# Interface substitutions in a nanobody against MsrA

The target is peptide methionine sulfoxide reductase MsrA from Betaproteobacteria.

Target sequence: MVETTFLAGGCFWCLEAVFQRVRGVSRVQSGYMGGELAQPSYEKICSGRTGHAEVVCVHFDPAQVSFESLLEIFFAIHDPTTLNRQGHDIGSQYRSAVFAVGSQQLEQAQAFLQRLGQSGHYKDPIVTQLQLVTEAEFTGQAGITSKTFWPAEADHDNYFDRNPYQGYCMAVVRPKVEKAASLFADRLA

Starting nanobody, numbered sequentially along the chain: QVQLVESGGGLVQAGDSLTLSCAASGRTSSIFEMGWFRQHPGKEREFVASIVRRNGVTYYADSVKGRFTISRDDVKNMVYLQMNSLKPEDTAVYYCAAHPISGGGYSGEGNAYWGQGTQVTVSS

Here is the predicted structure of the unmutated complex.
């Protein structure tokens, strides 16, 4: 059975490129979530004033890859200690967040964050936001709210694979893909 | 929809400096990143340097770090490449590139707009 989750950790080109390569992940869709603005455009998101984060919607088979395994990869490829920023990308749209689908994912994410914070790996506190969402909420069936997911413009689809030699992609995206390949080789397709 | 015009190329001696300029016109509001690529004779284009429009962050190929500096003038939609301590291996055609946020200008080479190129020749 396919599960869904939403991960925010900087530019969604990075997250898309990494999670598309994970065995057991069947779809990765870039988009916007967490703000009140309906049908947001990329340009409006870039203002940092919409409340939306750049996210990826990850569809996965839990028999092939666990939610905890996705979190291991997620936290390995971004800095969860920088409030409303990821590296040089400044703004609330680049914040670290997990939109957990259902109470089981929420509990797993909370336990994971607690262990990560106790690990001593980071000099600064983890600032990752954790939000509970339901399918009715993220699809908009329960009305449009800050828990509604908005797909990004189609031009963002597979951006790294289409632009592998663009400077940002080589300097920011590729190192994260390579880090994931180095640390999680047995989990990649 | 985006036109790029390079200038500033030429013949120089090893150790010299040179500044390339790139003027962008057309629908420039959609550009995410501008930069420079170069093509050595008989080889594919390679990345040289880039600057992200929204935050001014710069990236460089390892072969040019410390010698080349990219800068911009957002009001004039200009990007500059200051090339110092030039070497014969820097000889190439230099191309300005603009990568849009949305890919309205799709090509078989990705979603970039390219200039016509300017020749830089560094004699030993």

Every structure and binding outcome here comes from prediction, not measurement.

Variant 1. Four substitutions enter the binder's CDR3 loop: H99→F, I101→V, S102→G and N111→D. Computed binding goes up sharply from the starting design. F99 rests against target Q166, as the histidine did, while the smaller V101 keeps target Y42 and H156 and also reaches W13. G102 trades the serine's packing against target D155 for a backbone hydrogen bond. Where N111 bonded to target N163 through its backbone, D111 both bonds to and packs against that residue and forms a salt bridge with target R162. Binder N55 loses its hydrogen bond to target D89. The loop seems to fit more closely, though this variant alone cannot apportion the credit. It becomes the reference, the design on which further substitutions are made and judged.

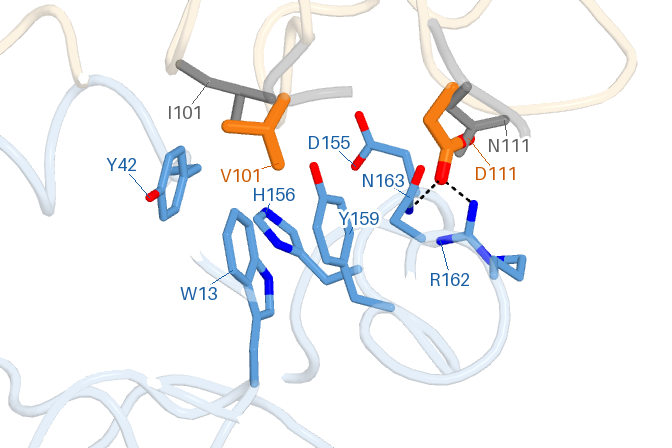
I101→V and N111→D near target W13, Y42, H156, R162 and N163, with old side chains gray, new ones orange and target residues blue. Each close-up shows one of several predicted models, with close polar atoms joined by dashes; some don't hold up in repeat predictions, and the text doesn't count them.

Variant 2. I101 returns through the single substitution V101→I, and the design ranks far lower than the reference. Valine sits against target W13, Y42 and H156; isoleucine touches these and Y159 as well. An extra contact is therefore no guarantee of a better fit. This aromatic cluster probably accommodates the shorter branched side chain more comfortably, and V101 stays.

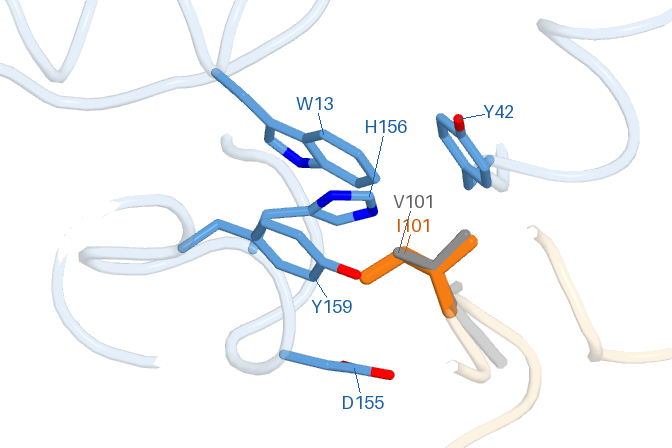
V101→I among target W13, Y42, H156 and Y159.

Variant 3. With F32→R, E33→I, F99→Y and Y106→F together, computed binding goes down steeply. In the reference, F32 lies against target W13 and Y168, E33 hydrogen-bonds to target Q166 and the Y168 backbone, F99 meets Q166, and Y106 grazes target D155 and R162. The variant cannot be placed reliably on the target, so its contacts are unknown. Putting a charge against the aromatic patch or removing the glutamate's hydrogen bonds could each be costly. None of the substitutions is kept.

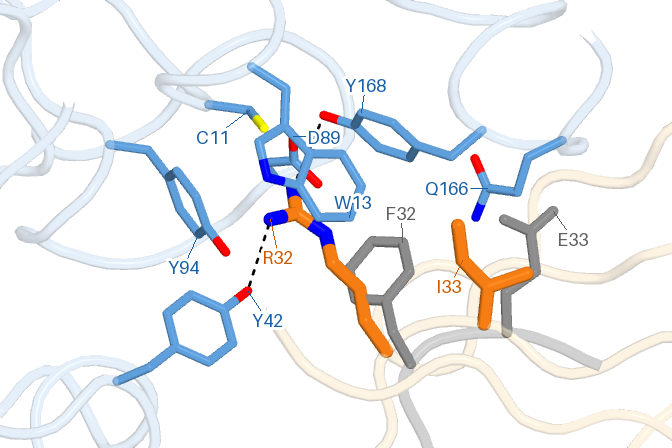
F32→R and E33→I with target W13, Q166 and Y168 among the residues drawn.

Variant 4. E33→D shortens an acidic side chain in the binder's CDR1 by one carbon. The variant ranks far lower. Glutamate lies along target Q166, G167 and Y168, hydrogen-bonding to Q166 and the backbone of Y168, whereas the aspartate variant has no dependable modelled position. Because the charge is unchanged, reach is the likely issue: a backbone partner has little freedom to move toward a shorter side chain. E33 remains.

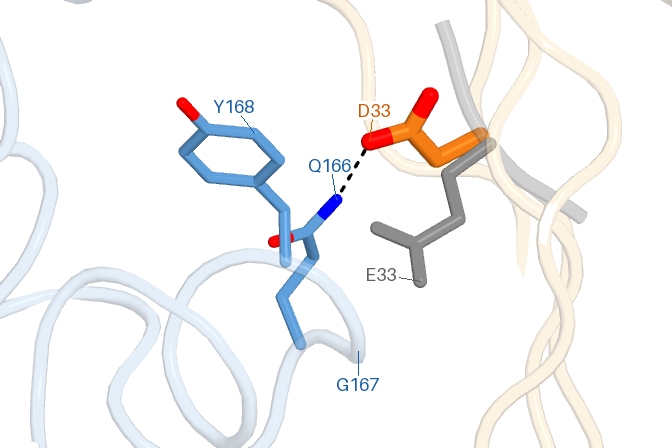
E33→D beside target Q166, G167 and Y168.

Variant 5. Two leucines enter CDR2 as R54→L and Y59→L, and computed binding falls a long way. The reference has R54 against target C46 and the Y59 ring spread over target G167, Y168 and A171. The prediction leaves the new complex unresolved. Leucine offers neither arginine's long polar reach nor tyrosine's flat face, and either loss might matter. The reference is unchanged.

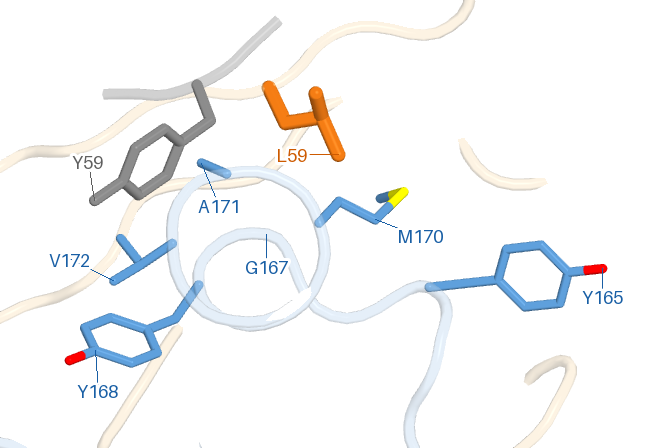
Y59→L near target G167, Y168, A171 and V172.

Variant 6. Combining V57→N with D111→M gives a design that ranks much lower. Beforehand, V57 touches target H88, and D111 pairs with target R162 while hydrogen-bonding to N163. No trustworthy arrangement emerges afterward. Methionine cannot reproduce those polar interactions, and asparagine makes a nonpolar contact point polar, so both are plausible causes. Neither is carried forward.

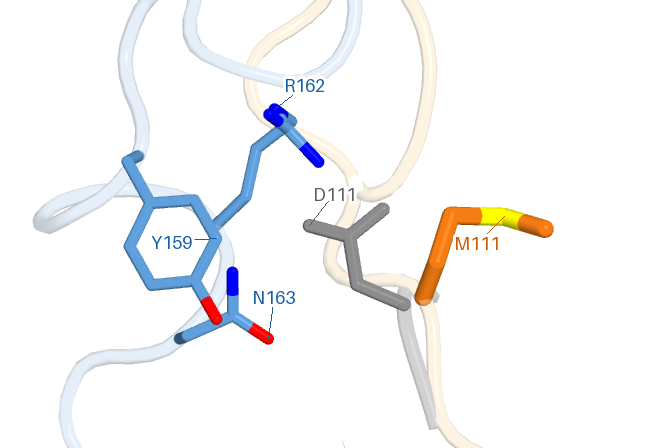
D111→M near target Y159, R162 and N163, with the variant laid onto the reference's pose.

Variant 7. S50→T adds a methyl group in the binder's CDR2. Computed binding drops sharply. The serine only brushes target G167, and with threonine the binder's placement becomes uncertain. So slight a contact does not explain so large a loss, although there may be little room for a branched side chain here. Serine is retained.

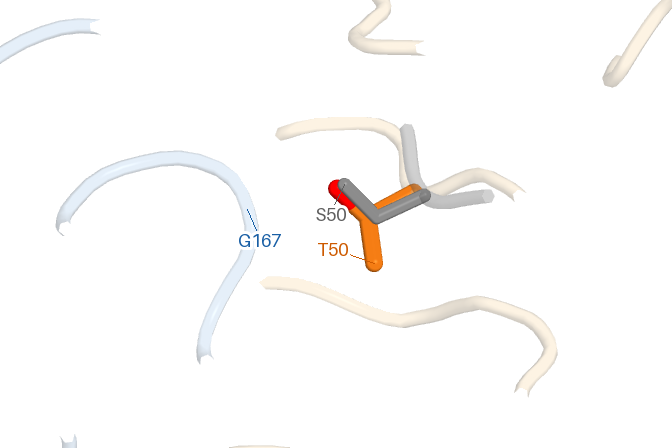
S50→T beside target G167.

Variant 8. The neighboring substitutions G110→S and D111→N produce a design that ranks higher. G110 had no consistent partner, but S110 hydrogen-bonds to target N163. N111 gives up the aspartate's salt bridge and its N163 contacts, instead hydrogen-bonding to target R162 and the backbone of target D155. The backbone of binder E109 also gains a bond to R162. A spread of neutral hydrogen bonds appears able to outweigh a charge pair here, though the two substitutions are not tested separately. Both enter the new reference.

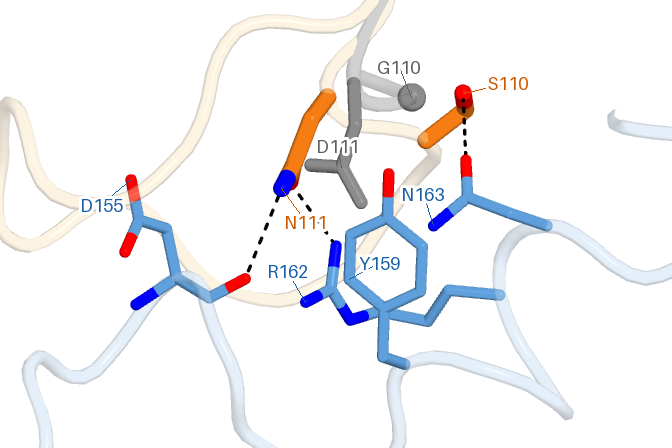
G110→S and D111→N with target D155, Y159, R162 and N163.

Variant 9. V57→L and G102→I enlarge two binder residues, and computed binding goes down by a wide margin. L57 still meets target H88. I102 packs against target E153 and D155, but the backbone hydrogen bond that glycine made to D155 is gone. Binder V101 also loses a contact with target Y159 that it has in the current reference, while binder E33 gains a bond to the target G167 backbone. Bulk at 102 may displace the loop, although a cost from L57 cannot be excluded. Both are discarded.

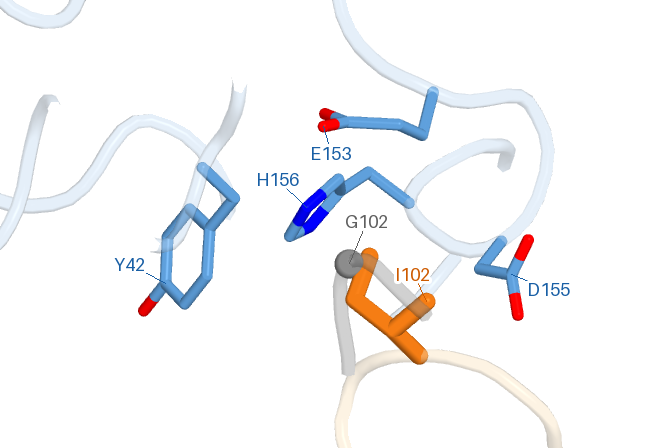
G102→I near target Y42, E153, D155 and H156.

Variant 10. Arginines enter CDR3 through G103→R and N111→R. The result ranks far below the reference. G103's backbone hydrogen bond to target D155 gives way to glancing contact with E153 and D155, and R111 finds no steady partner in place of the asparagine's bonds to target D155 and R162. The bonds from binder E109 to target R162 and from binder S110 to target N163 disappear too. Even near acidic residues, a positive charge need not yield a salt bridge. Crowding, or repulsion between R111 and target R162, may unsettle the network, and the reference stands.

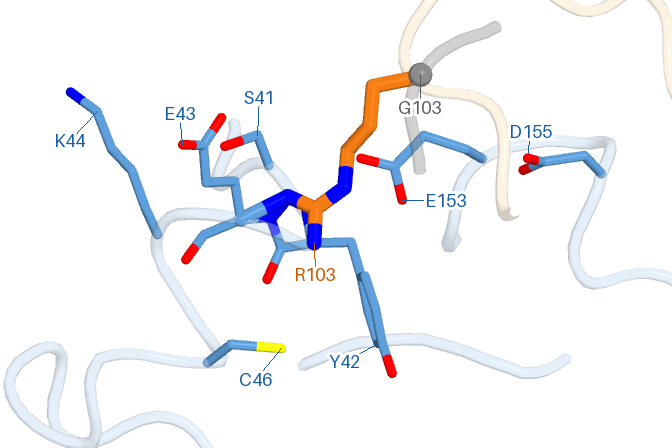
G103→R with target Y42, E43, E153 and D155 among the residues drawn.

Variant 11. When E33→L is paired with N55→T, computed binding is much reduced. E33 had supplied hydrogen bonds to target Q166 and the Y168 backbone, and N55 had bonded to the backbone of target H88. The new geometry is too uncertain to read. A leucine side chain cannot hydrogen-bond, which fits the sensitivity of position 33 in variant 4, but threonine may contribute as well. Neither is adopted.

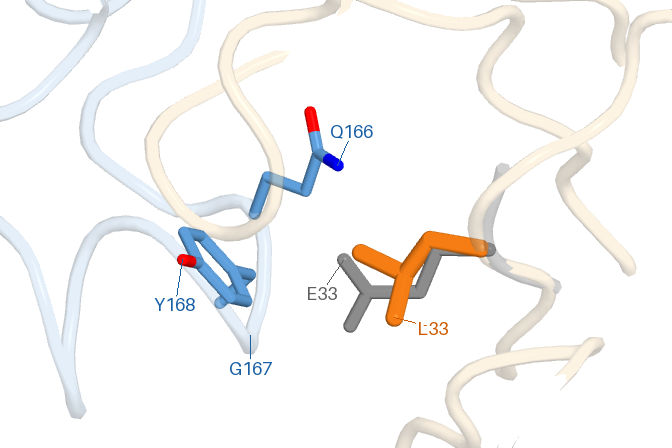
E33→L beside target Q166, G167 and Y168, with the variant superimposed on the reference's pose.

Variant 12. This design carries R54→F, Y59→I, F99→L and G103→R, and it ranks far lower. In the current reference, R54 forms a salt bridge with target D89 and a hydrogen bond with target Y94. Y59 covers target G167, Y168, A171 and V172, F99 leans on target Q166, and G103 bonds to target D155. No credible docking is found for the variant. It removes a charged partner, two existing rings and a flexible glycine at once, so no single cause can be identified. All four substitutions are dropped.

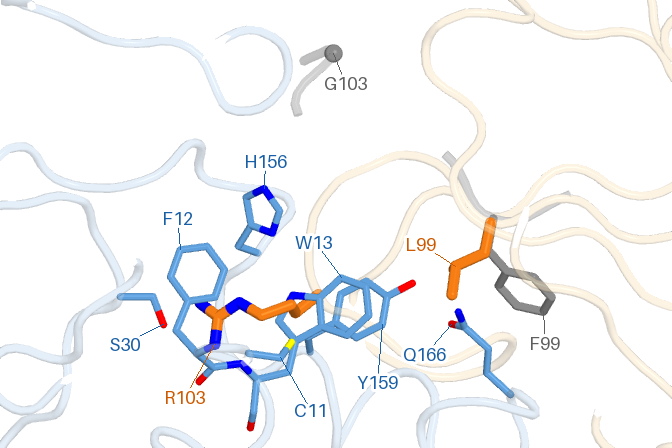
G103→R and F99→L laid onto the reference's pose, with target W13, H156, Y159 and Q166.

Variant 13. P100→V replaces the proline in the binder's CDR3, and computed binding goes up. Proline had no lasting contact with the target, and valine only skims target D155, so direct contact explains little. Farther along the loop, binder N111 gains packing against target N163. Releasing proline's constraint on the backbone may let the loop settle more favorably. This variant becomes the reference.

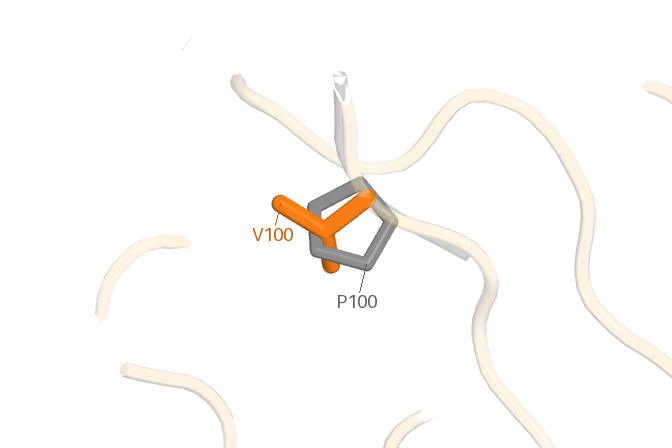
P100→V, with no target residue close enough to be drawn.

Variant 14. F32→Y and E33→G alter adjacent CDR1 positions, and the design ranks much lower. F32 had nestled against target W13 and Y168, with E33 running along target Q166 to Y168; the variant's contacts cannot be assigned with confidence. Glycine removes the glutamate's hydrogen-bonding group entirely, a likely cost given variant 4. The effect of tyrosine's added hydroxyl remains unknown, and the reference keeps F32 and E33.

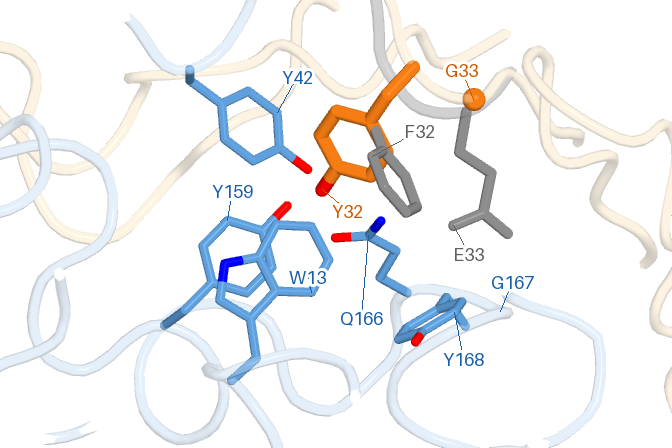
F32→Y and E33→G overlaid on the reference's pose, near target W13, Q166, G167 and Y168.

Variant 15. G108→D adds an acidic side chain to CDR3. Computed binding goes down substantially. Like the glycine, aspartate makes only marginal contact with target R162, and no salt bridge forms. The losses lie elsewhere: binder E33 no longer packs against target Y168, binder Y106 loses its packing with target R162, and binder S110 loses its bond to target N163. Glycine may permit a loop shape that supports these contacts, and it stays.

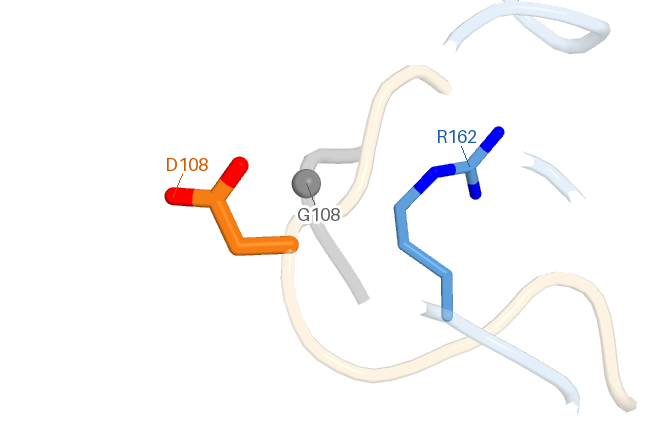
G108→D beside target R162.

Variant 16. F99→W enlarges a binder ring, and the variant ranks about level with the reference. Tryptophan preserves the contact with target Q166 and extends to target N163. The site seems to have room for the larger ring without rewarding it, so F99 is kept.

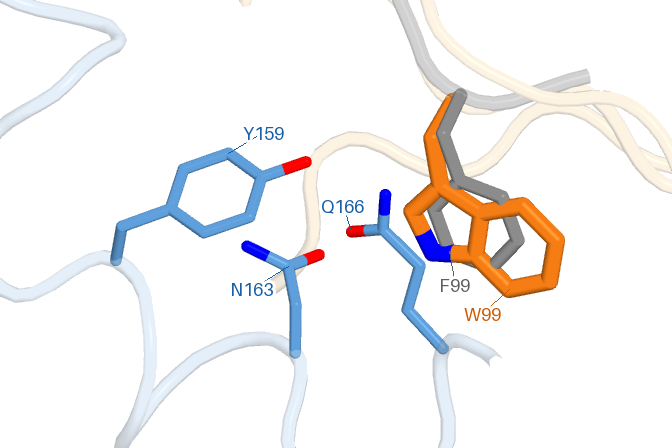
F99→W near target Y159, N163 and Q166.

The best design overall is variant 13, which ranks far higher than the start in predicted binding. It carries H99→F, P100→V, I101→V, S102→G and G110→S, with position 111 back at its original asparagine.

Final sequence: QVQLVESGGGLVQAGDSLTLSCAASGRTSSIFEMGWFRQHPGKEREFVASIVRRNGVTYYADSVKGRFTISRDDVKNMVYLQMNSLKPEDTAVYYCAAFVVGGGGYSGESNAYWGQGTQVTVSS

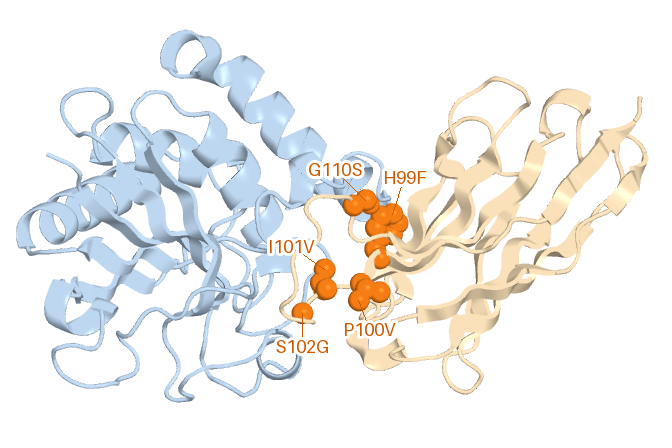
The whole final complex, with the target pale blue, the binder pale orange and side chains that differ from the start as orange spheres.

For this target, the predictions favor precise fit over added bulk. The clearest preferences, each isolated by a single substitution, include glutamate at binder position 33, reaching target Q166 and the Y168 backbone, and valine at 101, set among target W13, Y42, H156 and Y159. Binder rings supply the surrounding packing: F32 against target W13 and Y168, Y59 against target G167, Y168 and A171, and phenylalanine or tryptophan at 99 against target Q166. Binder R54, N55 and V57 meet the target around C46 and H88 to I90. Positions 32, 54, 55, 57 and 59 change only in combinations, so their individual needs are less certain, and the contacting framework residues F37 and F47 are untested.

Along target D155, R162 and N163, the predictions favor glycines at binder 102 and 103, which bond through their backbones, and small polar residues such as S110 and N111. Valine is preferred to proline at 100. They disfavor shortening or removing the acid at 33, lengthening 101, and the combinations that put bulky residues at 102, 103 or 111. Binder S50 and G108 are also worth preserving: they scarcely touch the target, yet the one substitution tried at each sharply lowers computed binding.